# A nanobody on the helical face of a cyanobacterial acylphosphatase

The surface this nanobody covers is formed mainly by two helices of an acylphosphatase from the Cyanobacteriota/Melainabacteria group. Small alanines, leucine and tryptophan lie there among charged side chains. All structures here are computed, and each effect reflects how a predicted interface is rated, not a measurement.

Target sequence: MAKAILLIKGRVQGVGYRWSTREKADALGLRGWVRNLKDGSVEACALGDRAVVEALIDWCKEGPAHADVSSVEVSWADSQEAESGSELSAARFEIR

Starting nanobody: QVQLQESGGGLVQSGGSLRLSCAASRNISSFNLIGWYRQAPGNQRELVASILKSGRTYYVDSVKGRFTISRDIAENTVYLQMNSLNPEDTAVYYCKGIILSSDGVSFYWGKGTQVTVSS

The two are predicted to dock like this:
């Protein structure tokens, strides 16, 4: 079980980024959330199998067809924080 | 129809080496992830190593420095080189593939190959 926080910069709002991220993350069986930030970036949290979280992060570097992603900054939580995260209580990956 | 087939398992003495192969029926560069998982009797299947579409690799701590994942795009094959094997590495090893497409996500599992490490 691994947990990552992603900060996604570029032309990433208003292009279906949150919707696409939720759809991919749900299909991957991941928990977490994605949201828009006031500075135009997108922030996401992904929790699940490490390899699967890594696959989502790699996809996030491309994003949906209309996005122009300039960077994805990744911060990993330790194993204790990942196992105790409130994201595990949600039924599916959320848009916030 | 996408298929993954493992090979290269067997019996080896402690300290020995094996190379597992995961042959794919389609271009392996189309997979967003190809990974090796293992399952010992009575345990859940656990990640061992993975390689992303970008080429980036990941290893669990218990195998770092001993195992190497690699791919050969021309052969449509992903390898797991396992060195310095010990009895705790005994398990069925599975290849997993993930493809992310515009229509969703597809998961593929091989049938597994047995690795047995004797003392």
């Amino acid at each position: 079980m691994a947990k990552a926080i992603l900060l996604i910069k570029g032309r990433v709002q208003g292009v279906g980024y949150r919707w696409s991220t939720r759809e991919k993350a749900d299909a991957l069986g991941l928990r977490g959330w994605v949201r828009n930030l006031k500075d135009g970036s997108v922030e996401a949290c992904a929790l699940g199998d490490r390899a699967v979280v890594e696959a989502l992060i790699d996809w996030c570097k491309e994003g949906p067809a209309h996005a122009d992603v300039s960077s994805v900054e990744v911060s990993w939580a330790d194993s204790q924080e990942a196992e105790s995260g409130s994201e595990l209580s949600a039924a599916r990956f959320e848009i916030r | 129809q996408v298929q993954l087939q493992e090979s290269g398992g067997g019996l080896v003495q402690s300290g020995g080496s094996l190379r597992l192969s995961c042959a794919a029926s389609r271009n392996i560069s189309s997979f967003n992830l190809i990974g090796w998982y293992r399952q010992a009797p009575g345990n859940q299947r656990e990640l061992v190593a993975s390689i992303l579409k970008s080429g980036r690799t990941y290893y669990v701590d218990s195998v770092k420095g001993r195992f190497t994942i690699s791919r050969d795009i021309a052969e449509n094959t992903v390898y797991l080189q396992m060195n310095s094997l010990n009895p705790e590495d005994t398990a069925v090893y599975y290849c997993k593939g993930i493809i992310l497409s515009s229509d969703g996500v597809s998961f593929y599992w091989g049938k597994g190959t047995q690795v047995t490490v004797s003392s």

Numbering runs sequentially along each chain, without an antibody scheme. The starting binder sets CDR3 against the target's Lys24, Ala27, Leu28 and Trp59, and CDR2 against its Arg50, Glu54, Ala55 and Asp58. CDR1 and the framework cover target Ala51, while framework Tyr37 hydrogen-bonds to target Asp49.

Each step makes two mutations in the binder and is compared with the baseline, the best design so far. Because they come paired, neither mutation can take sole credit or blame.

## Step 1: glutamine in place of Arg56, threonine in place of Val105

The pair ranks lower than the start. Arg56 forms a salt bridge with target Glu54, and Val105 rests on target Ala27 and Leu28. The variant cannot be placed reliably, but losing the charge or making a nonpolar contact polar could be responsible.

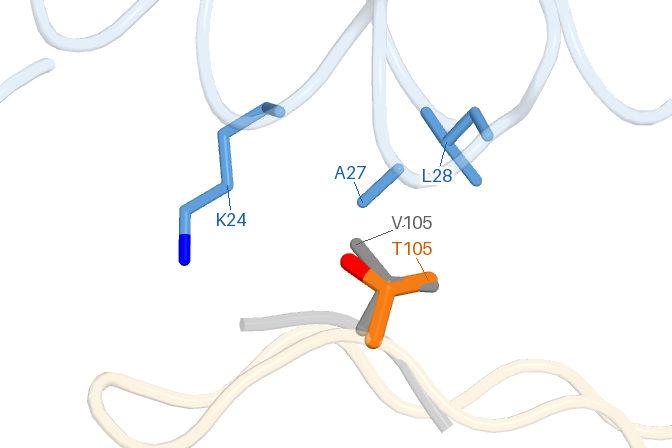
Threonine in place of Val105 by target Lys24, Ala27 and Leu28, with the old side chain gray, the new orange and target residues blue. Here and below, any dashes link polar atoms that lie close in one sampled model; some don't hold up in repeat predictions, and the text doesn't count them.

## Step 2: isoleucine in place of Leu33, leucine in place of Phe107

Predicted affinity decreases. Leu33 covers target Ala51 and Ala55, and Phe107 lies against target Leu28. Both replacements stay hydrophobic, yet the binding position becomes uncertain, suggesting that shape matters at one site or both.

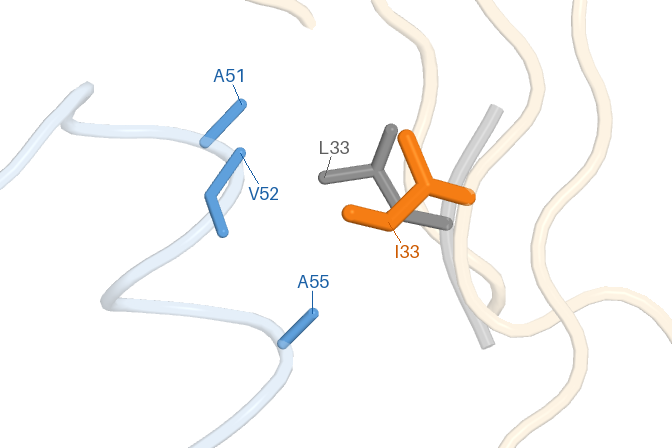
Isoleucine in place of Leu33, by target Ala51, Val52 and Ala55.

## Step 3: alanine in place of Ser102, arginine in place of Phe107

This variant ranks far lower, with no dependable model of the complex. Ser102 only grazes target Lys24. Arginine would bring a charge to the ring's spot on target Leu28, plausibly the costlier mutation.

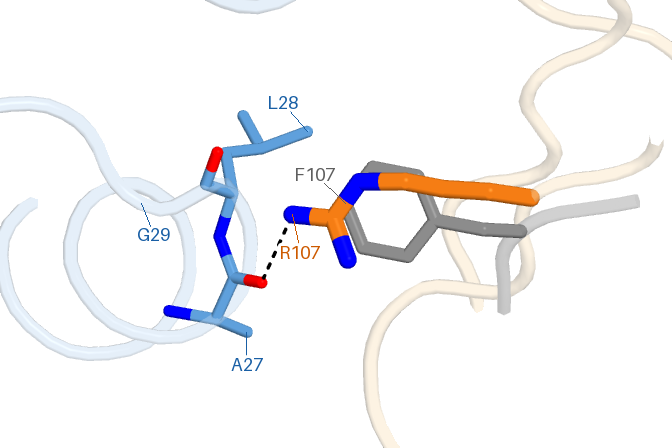
Arginine in place of Phe107, by target Ala27, Leu28 and Gly29.

## Step 4: arginine in place of Leu52, valine in place of Ser102

The result ranks lower. Binder Leu52 nestles among target Glu54, Ala55 and Asp58, while Ser102 is peripheral. The nearby acids might seem to invite arginine, but no trustworthy arrangement emerges; the site may suit a compact nonpolar group.

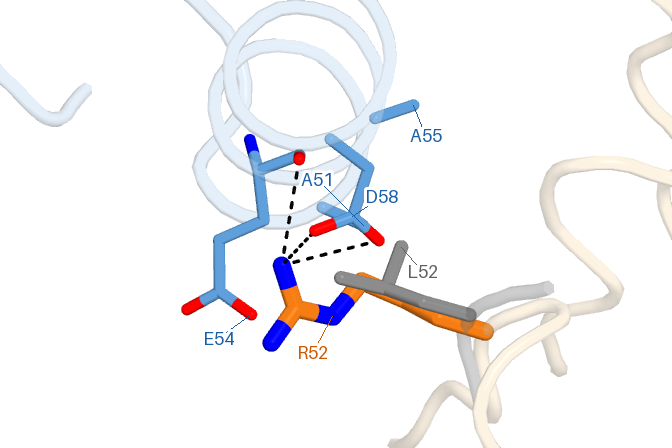
Arginine in place of Leu52, by target Ala51, Glu54, Ala55 and Asp58.

## Step 5: tyrosine in place of Leu52, tyrosine in place of Ser102

Predicted affinity decreases here too, and the new contacts are unresolved. Like arginine, tyrosine may be too large for leucine's space over target Ala55. However, both steps also replace Ser102 beside target Lys24.

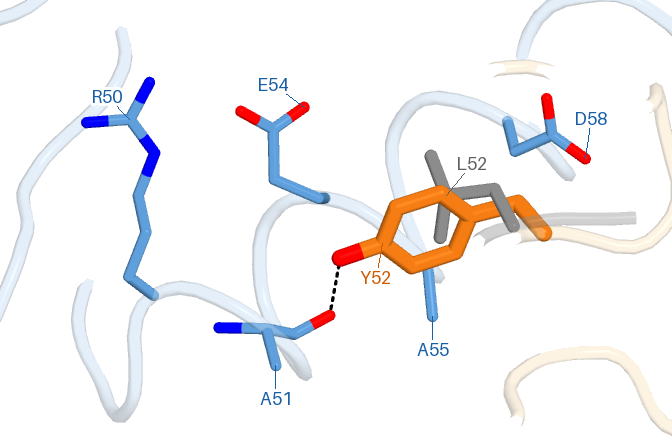
Tyrosine in place of Leu52, by target Arg50, Ala51, Glu54, Ala55 and Asp58.

## Step 6: phenylalanine in place of Lys96, glutamine in place of Ser101

The ranking is essentially unchanged, so the baseline stays. Binder position 96 trades a faint touch on target Val52 for one on Ala51. Glutamine keeps serine's backbone hydrogen bond to target Lys24. Elsewhere, binder Ile98 gains target Val52 as binder Leu33 loses target Ala55.

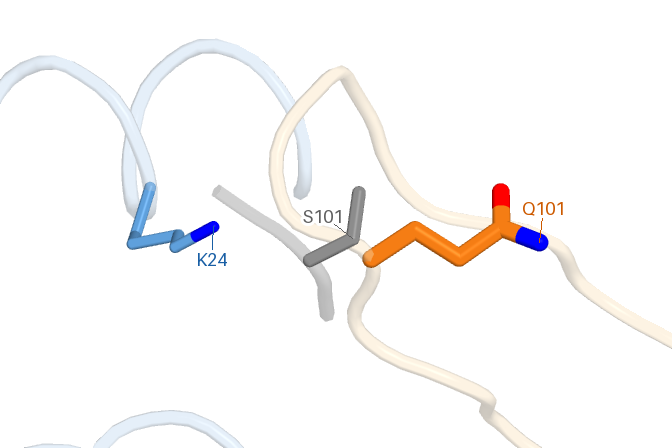
Glutamine in place of Ser101, by target Lys24.

## Step 7: isoleucine in place of Leu100, tyrosine in place of Phe107

Predicted affinity holds about level, and neither mutation is kept. Isoleucine retains leucine's contact with target Trp59 but exchanges Leu28 for Lys24. Tyrosine stays on target Leu28 and adds a hydrogen bond to its backbone, without net benefit to the pair.

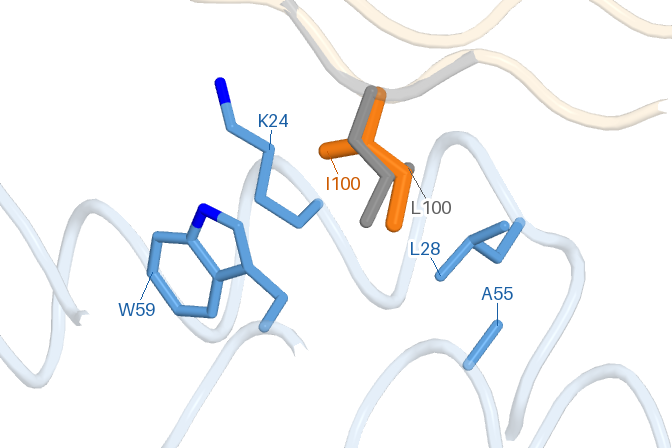
Isoleucine in place of Leu100, by target Lys24, Leu28, Ala55 and Trp59.

## Step 8: aspartate in place of Ser101, alanine in place of Val105

This pair ranks about the same, leaving the baseline in place. Aspartate preserves the bond to target Lys24, as fits an interaction made through the backbone. Alanine, though smaller than valine, still reaches target Ala27 and Leu28.

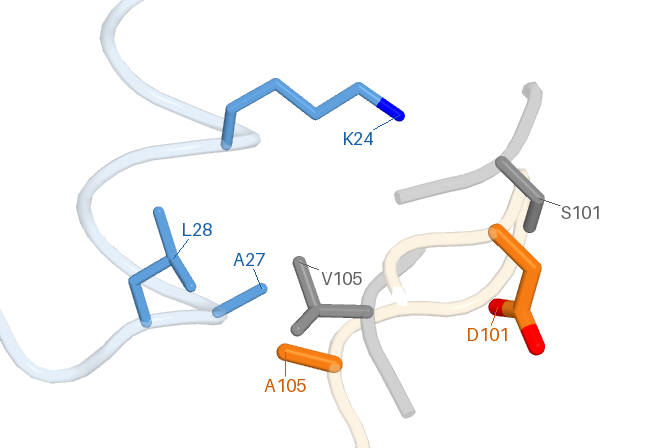
Aspartate in place of Ser101 and alanine in place of Val105, by target Lys24, Ala27 and Leu28.

## Step 9: tyrosine in place of Ser54, isoleucine in place of Leu100

Predicted affinity increases, and both mutations enter the baseline. Tyrosine gives up serine's hydrogen bonding to target Asp58 and reaches Glu62 instead. Where leucine met target Leu28 and Trp59, isoleucine spans Lys24, Ala55 and Trp59. It may fit better between the helices, although it brought no gain with its partner in step 7.

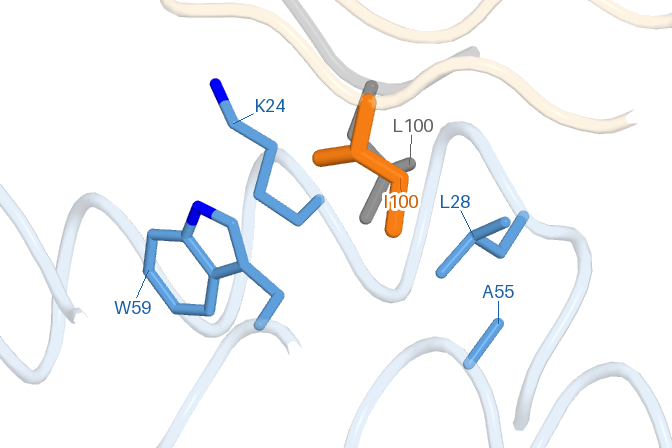
Isoleucine in place of Leu100, by target Lys24, Leu28, Ala55 and Trp59.

## Step 10: arginine in place of Tyr54, arginine in place of Tyr58

The variant ranks lower. Binder Arg54 exchanges the bond to target Glu62 for a salt bridge and backbone hydrogen bond with Asp58, but lies against Lys61. Binder Arg58 bridges to target Glu54 while remaining, like the tyrosine, on target Arg50. Repulsion from these positive neighbors may outweigh the attraction. Binder Ile100 also loses target Ala55.

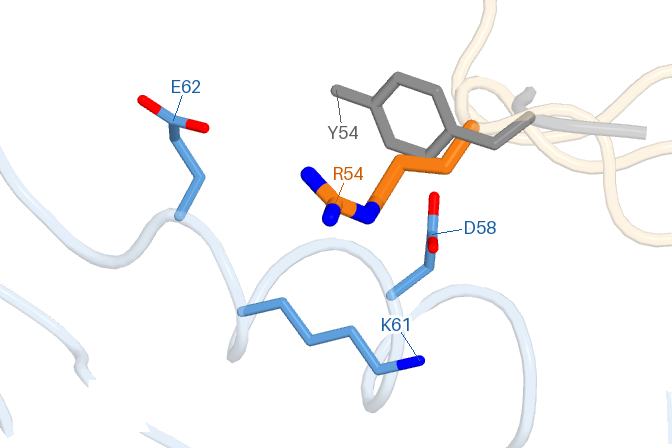
Arginine in place of Tyr54, by target Asp58, Lys61 and Glu62.

## Step 11: tyrosine in place of Arg56, leucine in place of Ile100

Predicted affinity decreases sharply, and the complex is no longer reliably modelled. In this baseline, Arg56 pairs with target Glu54 and Asp58, and Ile100 contacts target Lys24, Ala55 and Trp59. Since leucine served in the starting design, the lost charge is the likelier cause.

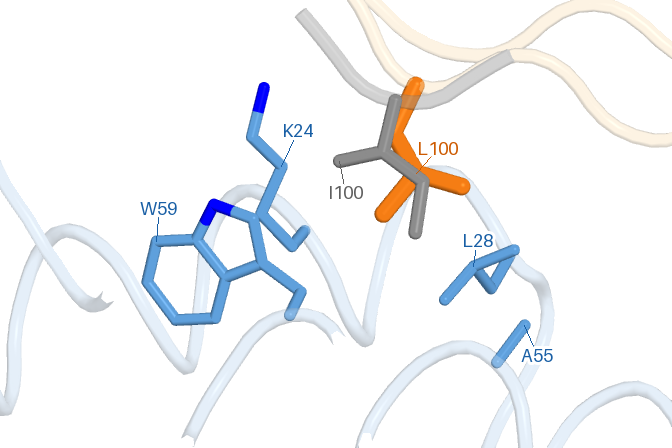
Leucine in place of Ile100, by target Lys24, Leu28, Ala55 and Trp59.

## Step 12: arginine in place of Leu33, alanine in place of Ser101

This design ranks much lower and has no clear docking position. Alanine could in principle keep the backbone bond to target Lys24. Suspicion therefore falls on arginine, a long charged group where leucine covers target Ala51 and Ala55.

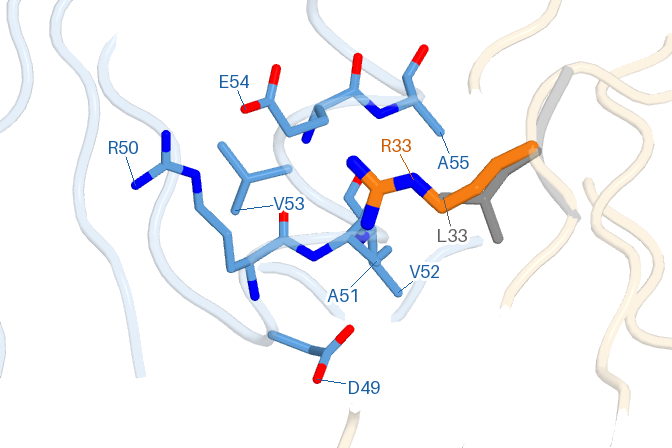
Arginine in place of Leu33, laid onto the earlier design's pose, by target Asp49 through Ala55.

## Step 13: tryptophan in place of Ser102, leucine in place of Val105

A large decrease in predicted affinity follows. Tryptophan turns a faint contact with target Lys24 into a backbone hydrogen bond, while leucine keeps target Leu28 but loses Ala27. Binder Tyr54 gains target Asp58, but framework Tyr37 loses its bond to target Asp49 and framework Leu47 leaves target Ala51. The added bulk may shift the whole nanobody.

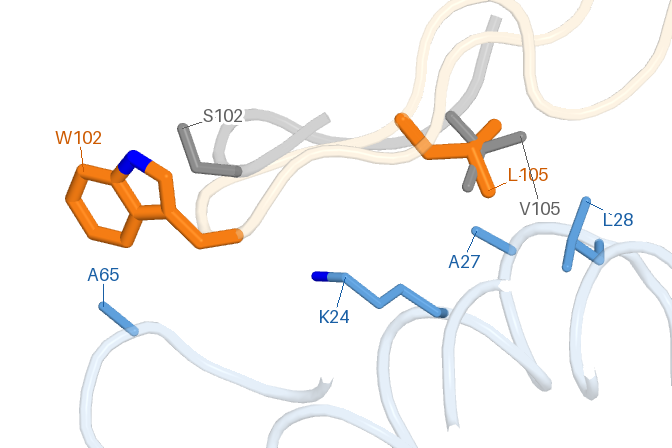
Tryptophan in place of Ser102 and leucine in place of Val105, by target Lys24, Ala27, Leu28 and Ala65.

## Step 14: glycine in place of Leu33, isoleucine in place of Tyr54

The pair ranks far lower, with no credible placement. Glycine removes the side chain covering target Ala51 and Ala55, and isoleucine cannot reproduce tyrosine's hydrogen bond to target Glu62. Either loss could contribute.

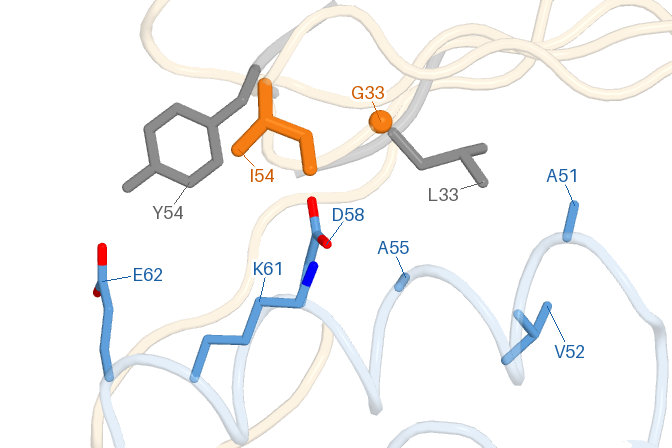
Glycine in place of Leu33 and isoleucine in place of Tyr54, laid onto the earlier design's pose, by target Ala51, Ala55 and Glu62.

## Step 15: arginine in place of Ser50, tyrosine in place of Arg56

Predicted affinity decreases steeply, and the geometry is uncertain. Binder Ser50 just brushes target Ala51, where arginine may not fit. Tyrosine again removes the charge that pairs with target Glu54 and Asp58.

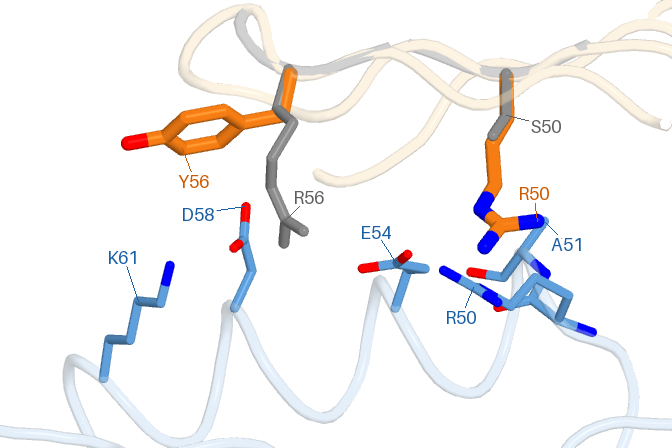
Arginine in place of Ser50 and tyrosine in place of Arg56, laid onto the earlier design's pose, by target Arg50, Ala51, Glu54 and Asp58.

## Step 16: threonine in place of Asn32, methionine in place of Phe107

This variant ranks higher and becomes the baseline. Asn32 has no consistent contact, whereas threonine settles on target Ala55, as does binder Ile98. Methionine keeps target Leu28, though not the ring's contact with Ala27 in the preceding baseline. Binder Tyr54 loses its bond to target Glu62, a loss that better nonpolar coverage of Ala55 may more than repay.

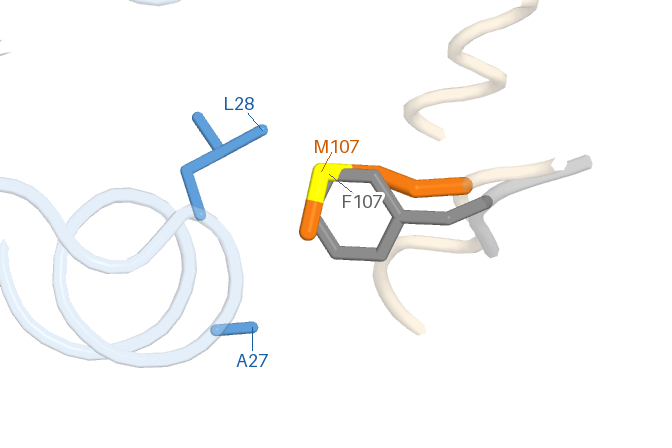
Methionine in place of Phe107, by target Ala27 and Leu28.

## Step 17: isoleucine in place of Leu52, threonine in place of Tyr58

Predicted affinity decreases greatly. Binder Leu52 now lightly touches target Glu54, Ala55 and Asp58; isoleucine grazes only Asp58. Threonine gains a hydrogen bond to target Glu54 but abandons the ring's contact with target Arg50. An exposed hydrogen bond may be poor compensation for lost packing.

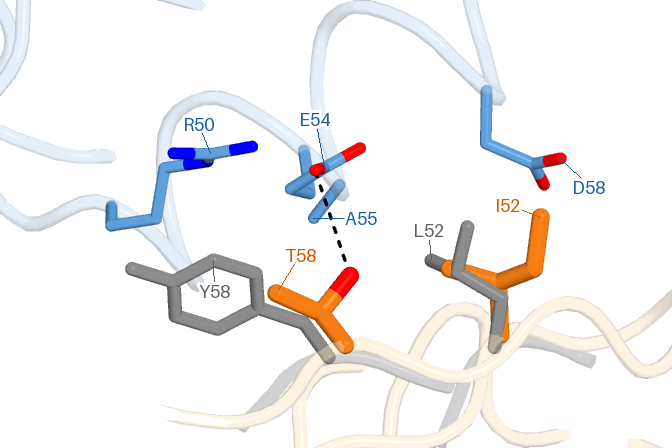
Isoleucine in place of Leu52 and threonine in place of Tyr58, by target Arg50, Glu54, Ala55 and Asp58.

## Step 18: serine in place of Tyr54, threonine in place of Ser101

The pair ranks higher, and both are carried forward. Neither residue at binder position 54 holds a steady contact, and threonine keeps serine's backbone bond to target Lys24. The gain may be indirect: binder Ser102 adds its own backbone bond to Lys24, and binder Leu52 closes against target Asp58.

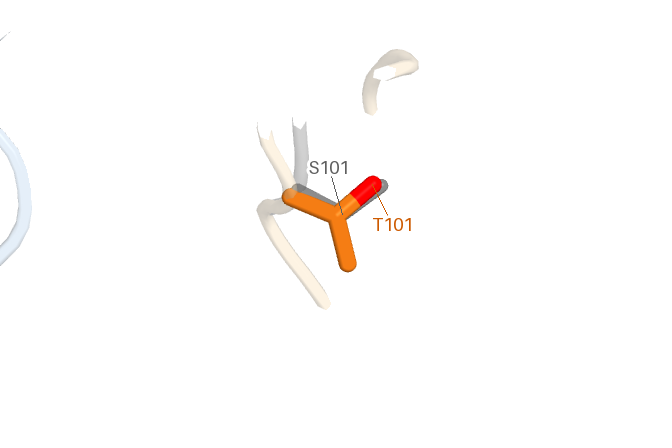
Threonine in place of Ser101, with no target residue near enough to draw.

## Step 19: serine in place of Thr101, tyrosine in place of Met107

This design ranks much lower. Serine keeps the backbone bond to target Lys24, but binder Ser102 loses its own. Tyrosine holds methionine's contact with target Leu28 and hydrogen-bonds to that residue's backbone. Both residues were tolerated earlier, so the contacts only partly explain so large a drop.

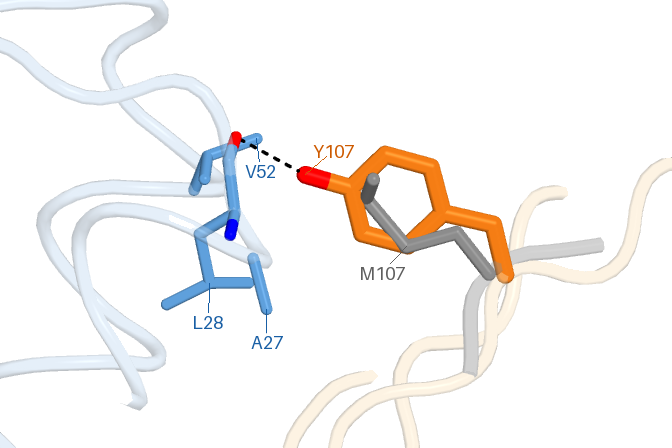
Tyrosine in place of Met107, by target Ala27, Leu28 and Val52.

## The final design

The design from step 18 is the best overall, ranking far higher than the start with a confidently predicted interface. It carries threonine in place of Asn32, isoleucine in place of Leu100, threonine in place of Ser101 and methionine in place of Phe107.

Final nanobody: QVQLQESGGGLVQSGGSLRLSCAASRNISSFTLIGWYRQAPGNQRELVASILKSGRTYYVDSVKGRFTISRDIAENTVYLQMNSLNPEDTAVYYCKGIIITSDGVSMYWGKGTQVTVSS

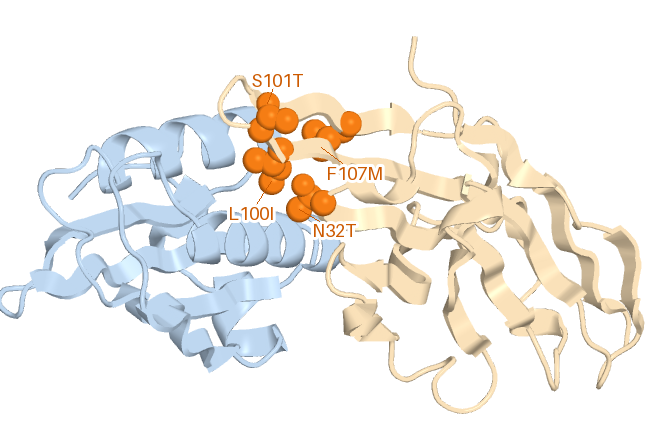
The whole final complex, target pale blue and binder pale orange, with side chains that differ from the start as orange spheres.

## What this target wants from a binder

The predictions favor moderately sized, largely nonpolar side chains over the helices. Binder Thr32, Leu33 and Ile98 together cover target Ala51, Val52 and Ala55. Binder Ile100 spans target Lys24, Leu28, Ala55 and Trp59, with binder Val105 and Met107 also on Leu28. Small polar residues at binder positions 101 and 102 accompany backbone bonds to target Lys24.

The favored designs also keep binder Leu52 against target Glu54 and Asp58, binder Tyr58 and Leu47 on target Arg50, and binder Tyr37 bonded to target Asp49. Every pair replacing binder Arg56 ranks lower, although the final model shows it near target Lys61 without its earlier salt bridges.

With the caution that paired mutations demand, the predictions argue against arginine at binder positions 33, 50, 52 and 107, new positive charges beside target Arg50 and Lys61, combined bulk at binder positions 102 and 105, and giving up packing for a hydrogen bond.